# Minibinder variants against a Penicillium Cyanovirin-N domain-containing protein

The target was a Cyanovirin-N domain-containing protein from Penicillium, or possibly one domain of it.

Target sequence: MHLGKTLALFCLSPGALSYVITAYRNDDCSGESKRVNVWDNTCRDTNIFATKSIRVEKYGGRHQKATFFTNNGCGTAVSARYAWWADGGDGSFKKGACLKFDHDIHAYGSVSS

Starting binder: SEAEMRLAFAIMSRMQRNPKFRAKGDKMQDAEDPEDFMKLFMKYLKEPDVRRFAERAAREMAQ

In silico complex, binder last:
């Protein structure tokens, strides 16, 4: 592992490595909120609250899926209630829109295909 | 490289599941710029406990 090597991203223009949301406790993008970055191929289920809605702040990469889970952990597909293309390709995962969940969300995931 | 960045993301995720390193992992998660992410990671790797944890995590993922 070459952790100290210089990262040369500009020549490859690989696209975004994460998506960013604002997570809200209420289902109308109100109440307690937190800006949350989700790096690709990670699962964020720590230091967050039960989430009832989100707004998209930054799109992820073209092959990145933003996934949202009703259980903590990004385990099986059974717990994955919502998945959208993180780059906004689905139409629903769009900047400016308030995305309401019908269940409490306890984990935010990202998966590249 | 992208592969190195994704390995670092995975190490960050393991830090977030360990109460001792969770706060550091959360700061790495919130670093929206890849360059800032790597700066934080390299800074934390100067701490011996973090380095040992990260090296163990990397070995486990390589198996």
């Amino acid at each position: 592992m070459h952790l100290g090597k210089t990262l040369a991203l500009f020549c490859l223009s690989p696209g975004a490595l994460s998506y960013v949301i604002t997570a809200y406790r209420n289902d109308d993008c109100s109440g307690e909120s937190k800006r949350v970055n989700v790096w690709d191929n990670t699962c964020r289920d720590t230091n967050i609250f039960a989430t009832k809605s989100i707004r998209v702040e930054k799109y992820g990469g073209r092959h990145q899926k933003a996934t949202f889970f009703t259980n903590n952990g990004c385990g099986t597909a059974v717990s994955a209630r919502y998945a959208w293309w993180a780059d906004g390709g689905d139409g629903s995962f769009k900047k400016g829109a308030c995305l309401k969940f019908d269940h409490d969300i306890h984990a935010y995931g990202s998966v590249s295909s | 490289s992208e592969a190195e960045m994704r390995l670092a993301f995975a190490i960050m995720s393991r830090m977030q599941r360990n109460p001792k390193f969770r706060a550091k992992g959360d700061k790495m998660q919130d670093a929206e710029d890849p360059e800032d992410f790597m700066k934080l990671f390299m800074k934390y790797l100067k701490e011996p406990d973090v380095r040992r944890f990260a090296e163990r995590a990397a070995r486990e993922m390589a198996q």

All structures were generated computationally, and the effects on binding were predicted from them rather than measured.

## Helices 1 and 2 beside target R44 to N47

The first design carried D26F in binder helix 2, where the aspartate had hydrogen-bonded to target T46. The result was a large predicted loss, and the starting binder remained the working design. The variant could not be placed reliably on the target. A bulky ring may fit poorly where a small polar group had accepted a hydrogen bond.

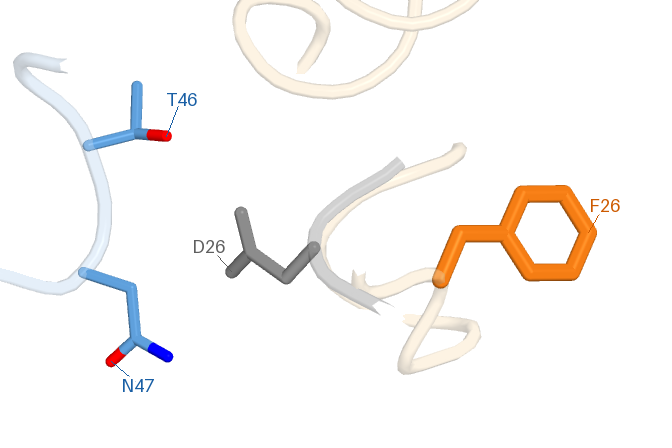
D26F is overlaid on the earlier pose near target T46 and N47, with the old side chain gray, the new one orange and target residues blue. The close-ups each come from a single predicted structure, whose polar contacts are dashed; some don't hold up in repeat predictions, and the text doesn't count them.

Q29M/M42Q replaced a glutamine that hydrogen-bonded with target N37 and lay against target R44, along with a helix 3 methionine lacking stable contacts. A predicted loss followed. The binder shifted: M29 still met target R44, but its backbone bonded to target W39, and binder E32 lost target V20, R35 and N37. The glutamine amide may have helped align the binder, though the edits were not separated here.

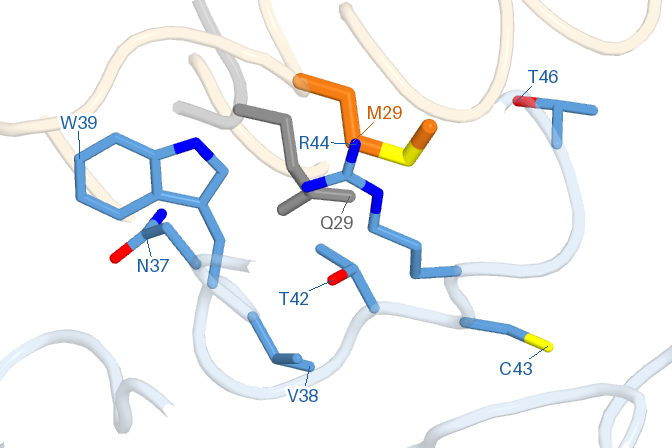
Q29M is shown with target N37, W39, T42 and R44.

R17H altered a helix 1 arginine that formed a salt bridge with target D45. Predicted binding was essentially unchanged, and the edit was not kept. Histidine only grazed target D45, suggesting that the bridge contributed little.

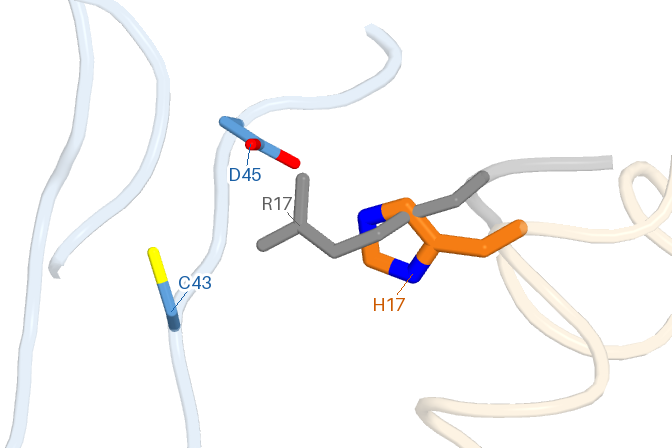
R17H appears beside target C43 and D45.

In R17E/D30L, the old residues had formed salt bridges with target D45 and R44, respectively. This design came out level with the working design and was set aside. E17 had no lasting partner, L30 only brushed the target, and nearby hydrogen bonds rearranged. New contacts, including binder F9 against target D40, may have offset the missing bridges.

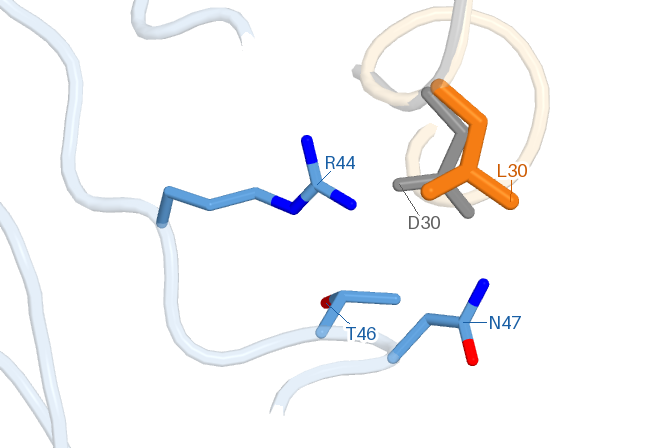
D30L is shown near target R44, T46 and N47, with the old binder overlaid on the new pose.

## Around the loop facing target N37 and W39

M28L/A31T changed a helix 2 methionine whose backbone bonded to target W39 and a loop alanine in faint contact with target N37 and W39. The pair gave a predicted gain and became the working design. L28 kept the backbone bond and T31 added another to target W39, while binder M5 reached that tryptophan and binder Q29 bonded to target T42. Closer seating of the loop is a plausible cause, but neither edit can be credited alone.

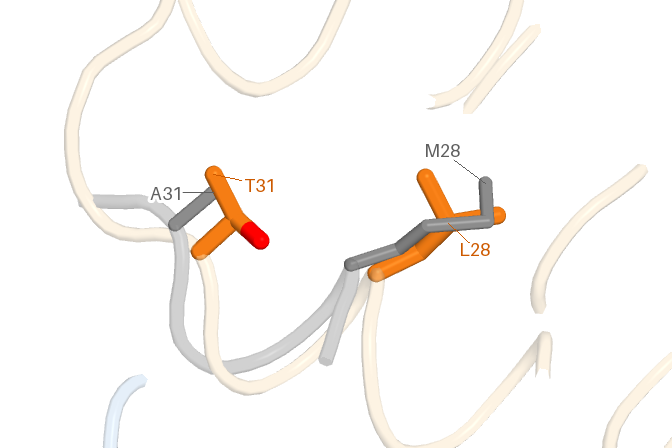
M28L and A31T are shown on the binder.

P34A replaced the helix 3 proline resting on target W39. The prediction hardly moved, and proline was retained. Alanine made only marginal contact with the tryptophan, so this packing was probably a minor contribution.

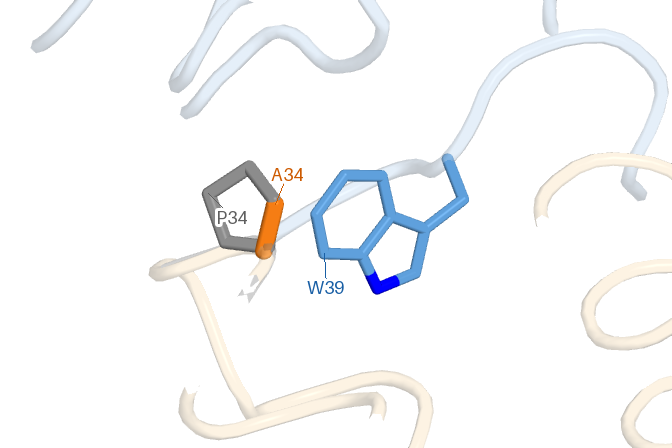
P34A is shown beside target W39, with the old binder overlaid on the new pose.

D30K/E32L edited two acidic residues: D30 had paired with target R44, while E32 bridged target R35 and K58 and lay against target V20 and N37. The predicted loss was large, and no dependable binding arrangement emerged. Removing two negative charges and adding a positive one likely suited this basic surface poorly.

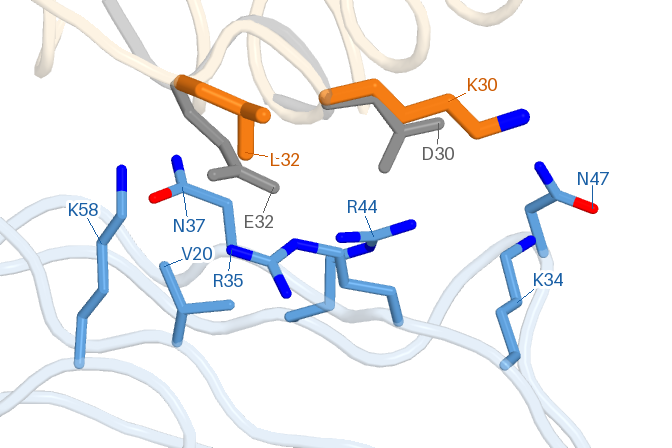
D30K/E32L is overlaid on the earlier pose near target R35, R44 and K58.

T31V exchanged the loop threonine, whose backbone bonded to target W39, for a similarly shaped nonpolar residue. The effect was predicted to be neutral, so T31 stayed. Valine made backbone bonds to target N37 and W39, implying that the threonine hydroxyl was dispensable.

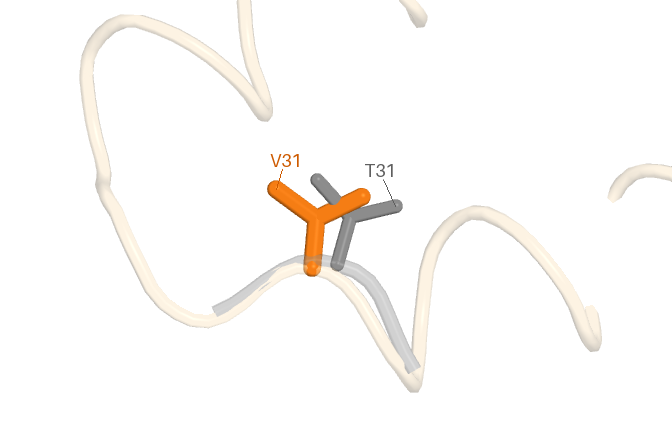
T31V is shown in the binder loop.

## Helices 1 and 2 along target L17 and W39 to N47

R6I removed a helix 1 arginine that lay against target D40 and formed a salt bridge with it. This brought a predicted loss. Isoleucine found no consistent partner, presumably because a short, uncharged side chain could not replace the arginine's reach or charge.

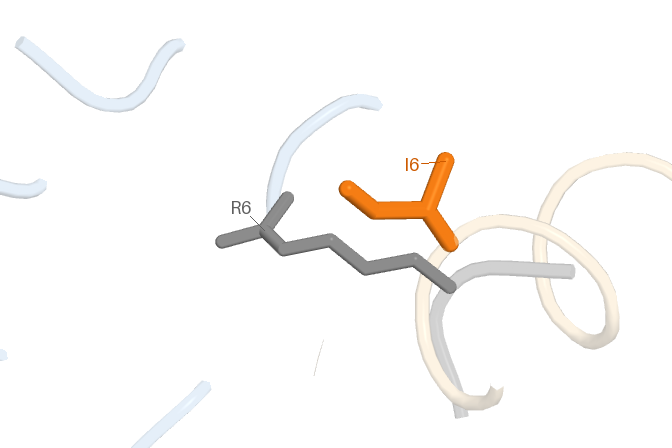
R6I is shown with the old binder overlaid on the new pose.

Before E2A/D26N, binder E2 had touched target L17 and binder D26 had bonded to target T46. The design registered a predicted loss. A2 left the interface, N26 only skimmed target T46 and N47, and binder M5 lost target W39. Either the shorter side chain at position 2 or the missing carboxylate at position 26 could have been responsible.

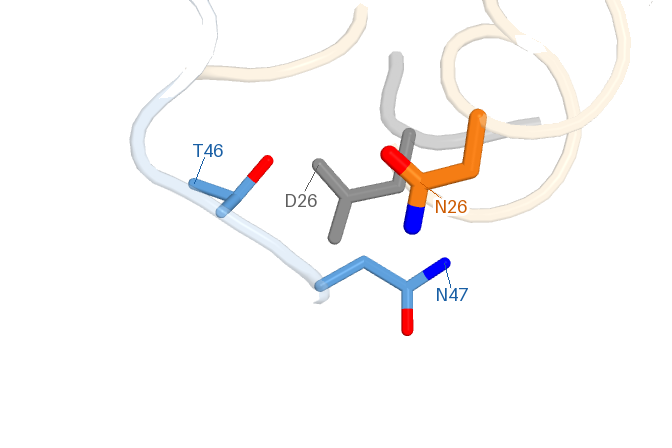
D26N appears with target T46 and N47.

M5L/S13V changed two helix 1 residues, a methionine lying on target L17 and W39 and a serine just reaching target T42. A predicted gain made this the working design. V13 settled against target T42, whereas L5 kept only light contact with target L17. Valine may suit the threonine's methyl group, although its contribution was not isolated.

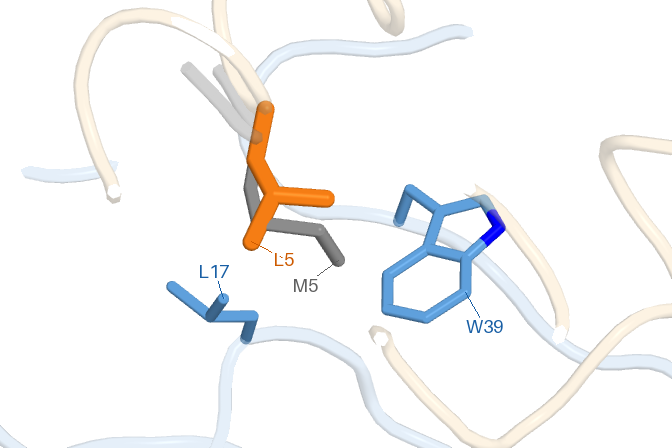
M5L is shown with target L17 and W39.

D26R reversed the charge of the aspartate bonded to target T46. It produced a large predicted loss. Arginine lay against target N47 instead, and binder Q29 lost its bond to target T42. Together with D26F, this suggested that long or bulky side chains here disturb the seating of helix 2.

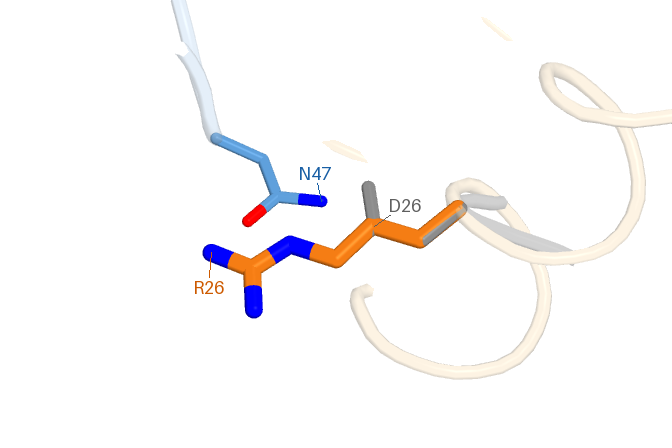
D26R is shown by target N47, with the old binder overlaid on the new pose.

V13H/R22N replaced the valine on target T42 and a helix 2 arginine on target T46. Predicted binding fell sharply. H13 contacted target T42 and C43, N22 had no stable partner, and binder D26 gained a bond to target N47. The loss may reflect the missing arginine contact, a poorly suited polar ring at position 13, or both.

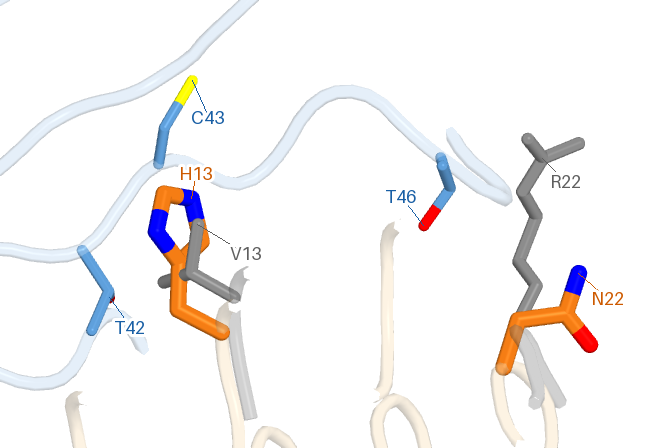
V13H and R22N appear with target T42, C43 and T46.

F9W/T31S enlarged the helix 1 ring that touched target L17 and W39, and trimmed the loop residue whose backbone bonded to target W39. The outcome was a large predicted loss, with no reliable placement of the binder. Crowding by the larger ring was plausible, but serine might also have loosened the loop.

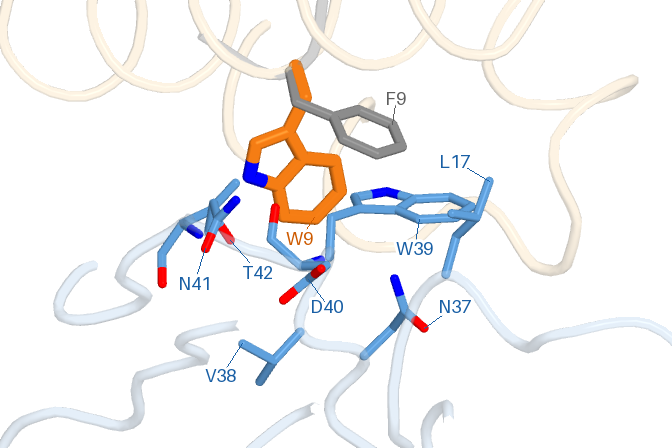
F9W is overlaid on the earlier pose near target L17, W39, D40 and T42.

F9I put a smaller, branched side chain in place of the same phenylalanine on target L17 and W39. It yielded a predicted gain and was carried into the working design. I9 kept target W39, while binder L5 reached that tryptophan and binder R6 reached target L17. Less bulk may have let helix 1 fit more closely, outweighing the lost contacts of binder M12, R17 and D26 with target T42, D45 and T46, respectively.

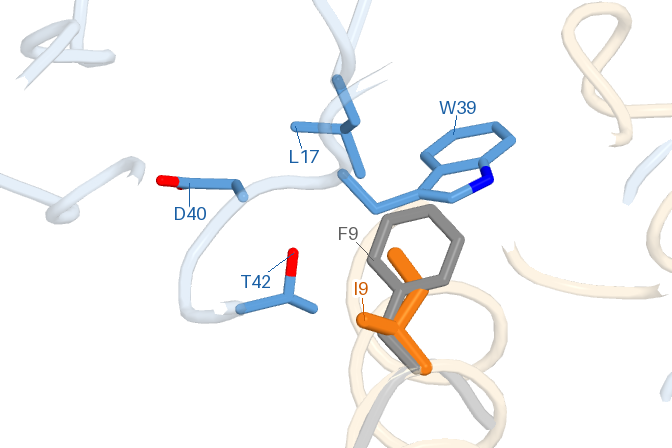
F9I is shown with target L17, W39, D40 and T42, with the old binder overlaid on the new pose.

## The periphery and the patch at target R35 and K58

M42Q alone changed the helix 3 methionine that had no persistent target contact. Predicted binding held steady, and the edit was not adopted. Glutamine likewise found no partner, which pointed to Q29M as the likelier cause of the earlier Q29M/M42Q loss.

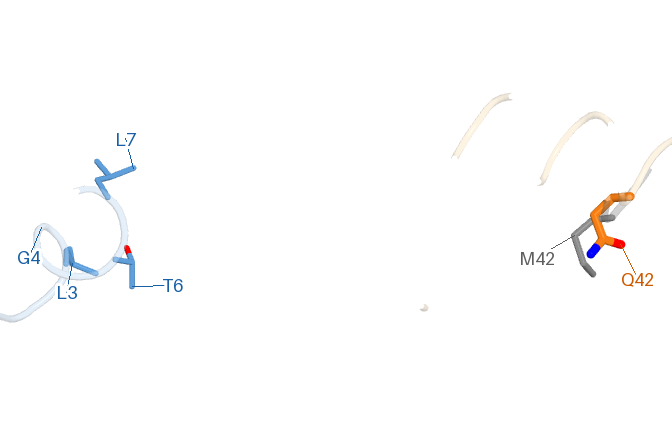
M42Q is shown with target L3, G4, T6 and L7.

S1Q/A58L altered the binder's N-terminus and helix 4, at positions that did not engage the target. There was no appreciable predicted change, and the working design stood. Both new side chains stayed out of the interface, which probably explains the tolerance.

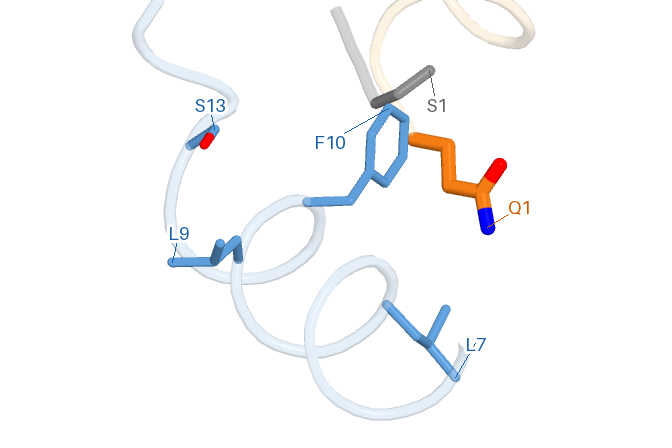
S1Q appears with target L7, L9, F10 and S13.

E32T/M42R combined an edit at the noncontacting M42 with one at the loop glutamate that bridged target R35 and K58 and touched target V20 and N37. The combination led to a predicted loss. T32 touched target N37 and K58 without either salt bridge, and R42 remained unengaged. The missing carboxylate was the likelier cause.

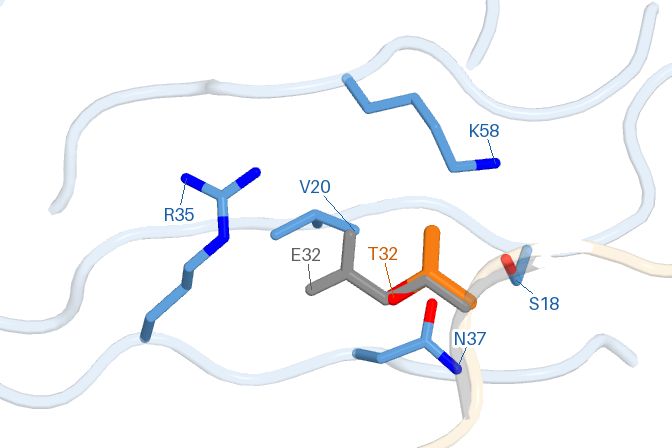
E32T is shown with target V20, R35, N37 and K58.

E4R/E32Q reversed a helix 1 charge outside the interface and neutralized the glutamate paired with target R35 and K58. A large predicted loss resulted. Q32 preserved the packing against target V20 and N37 but neither bridge, suggesting that shape could not substitute for charge. R4 made no stable contact, though its positive charge may have contributed.

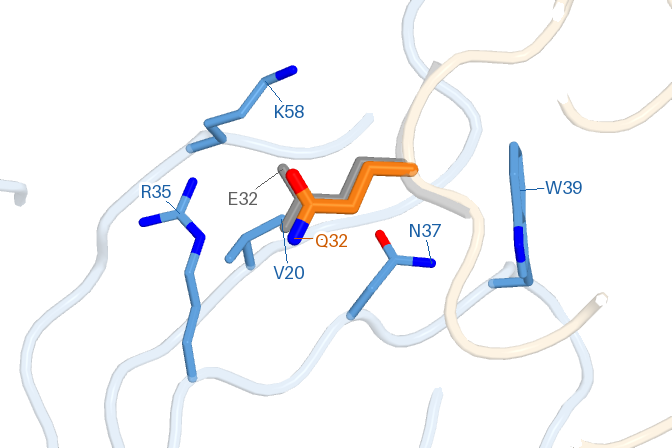
E32Q appears with target V20, R35, N37 and K58.

## The interface as a whole

The best design carried M5L/F9I/S13V/M28L/A31T. It showed a large predicted gain over the start, and its interface was modelled with confidence.

Final binder: SEAELRLAIAIMVRMQRNPKFRAKGDKLQDTEDPEDFMKLFMKYLKEPDVRRFAERAAREMAQ

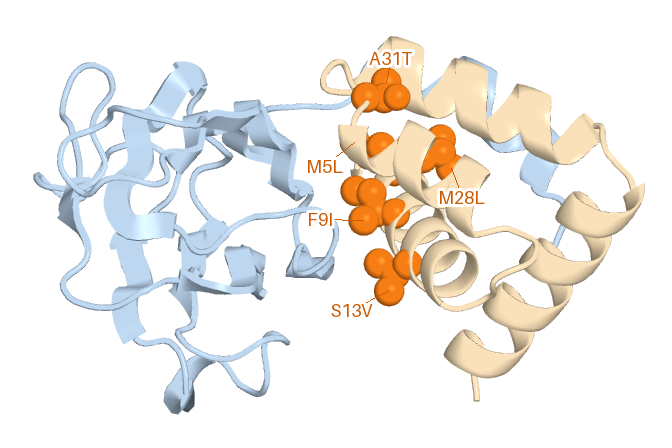
The final complex is shown with the target pale blue, the binder pale orange and side chains that differ from the start as orange spheres.

The predictions favored a nonpolar binder face around target W39, formed by L5, I9, M12, P34 and F37, with binder V13 on target T42. Isoleucine was preferred to phenylalanine at position 9. Binder position 31 bonded to target W39 through its backbone and accepted threonine or valine. Around this face, the predictions favored binder R6 opposite target D40, binder Q29 hydrogen-bonding with target N37 and T42, and an acidic side chain at binder position 32 between target R35 and K58. The salt bridges of binder R17 and D30 appeared more expendable.

The predictions argued against bulky residues at binder position 26, where aspartate fared best despite losing its hydrogen bond in the final design, and against replacing binder R6 with isoleucine. On the less direct evidence of paired edits, a binder should also avoid tryptophan at position 9, methionine at 29, the V13H/R22N combination and loss of the negative charge at 32.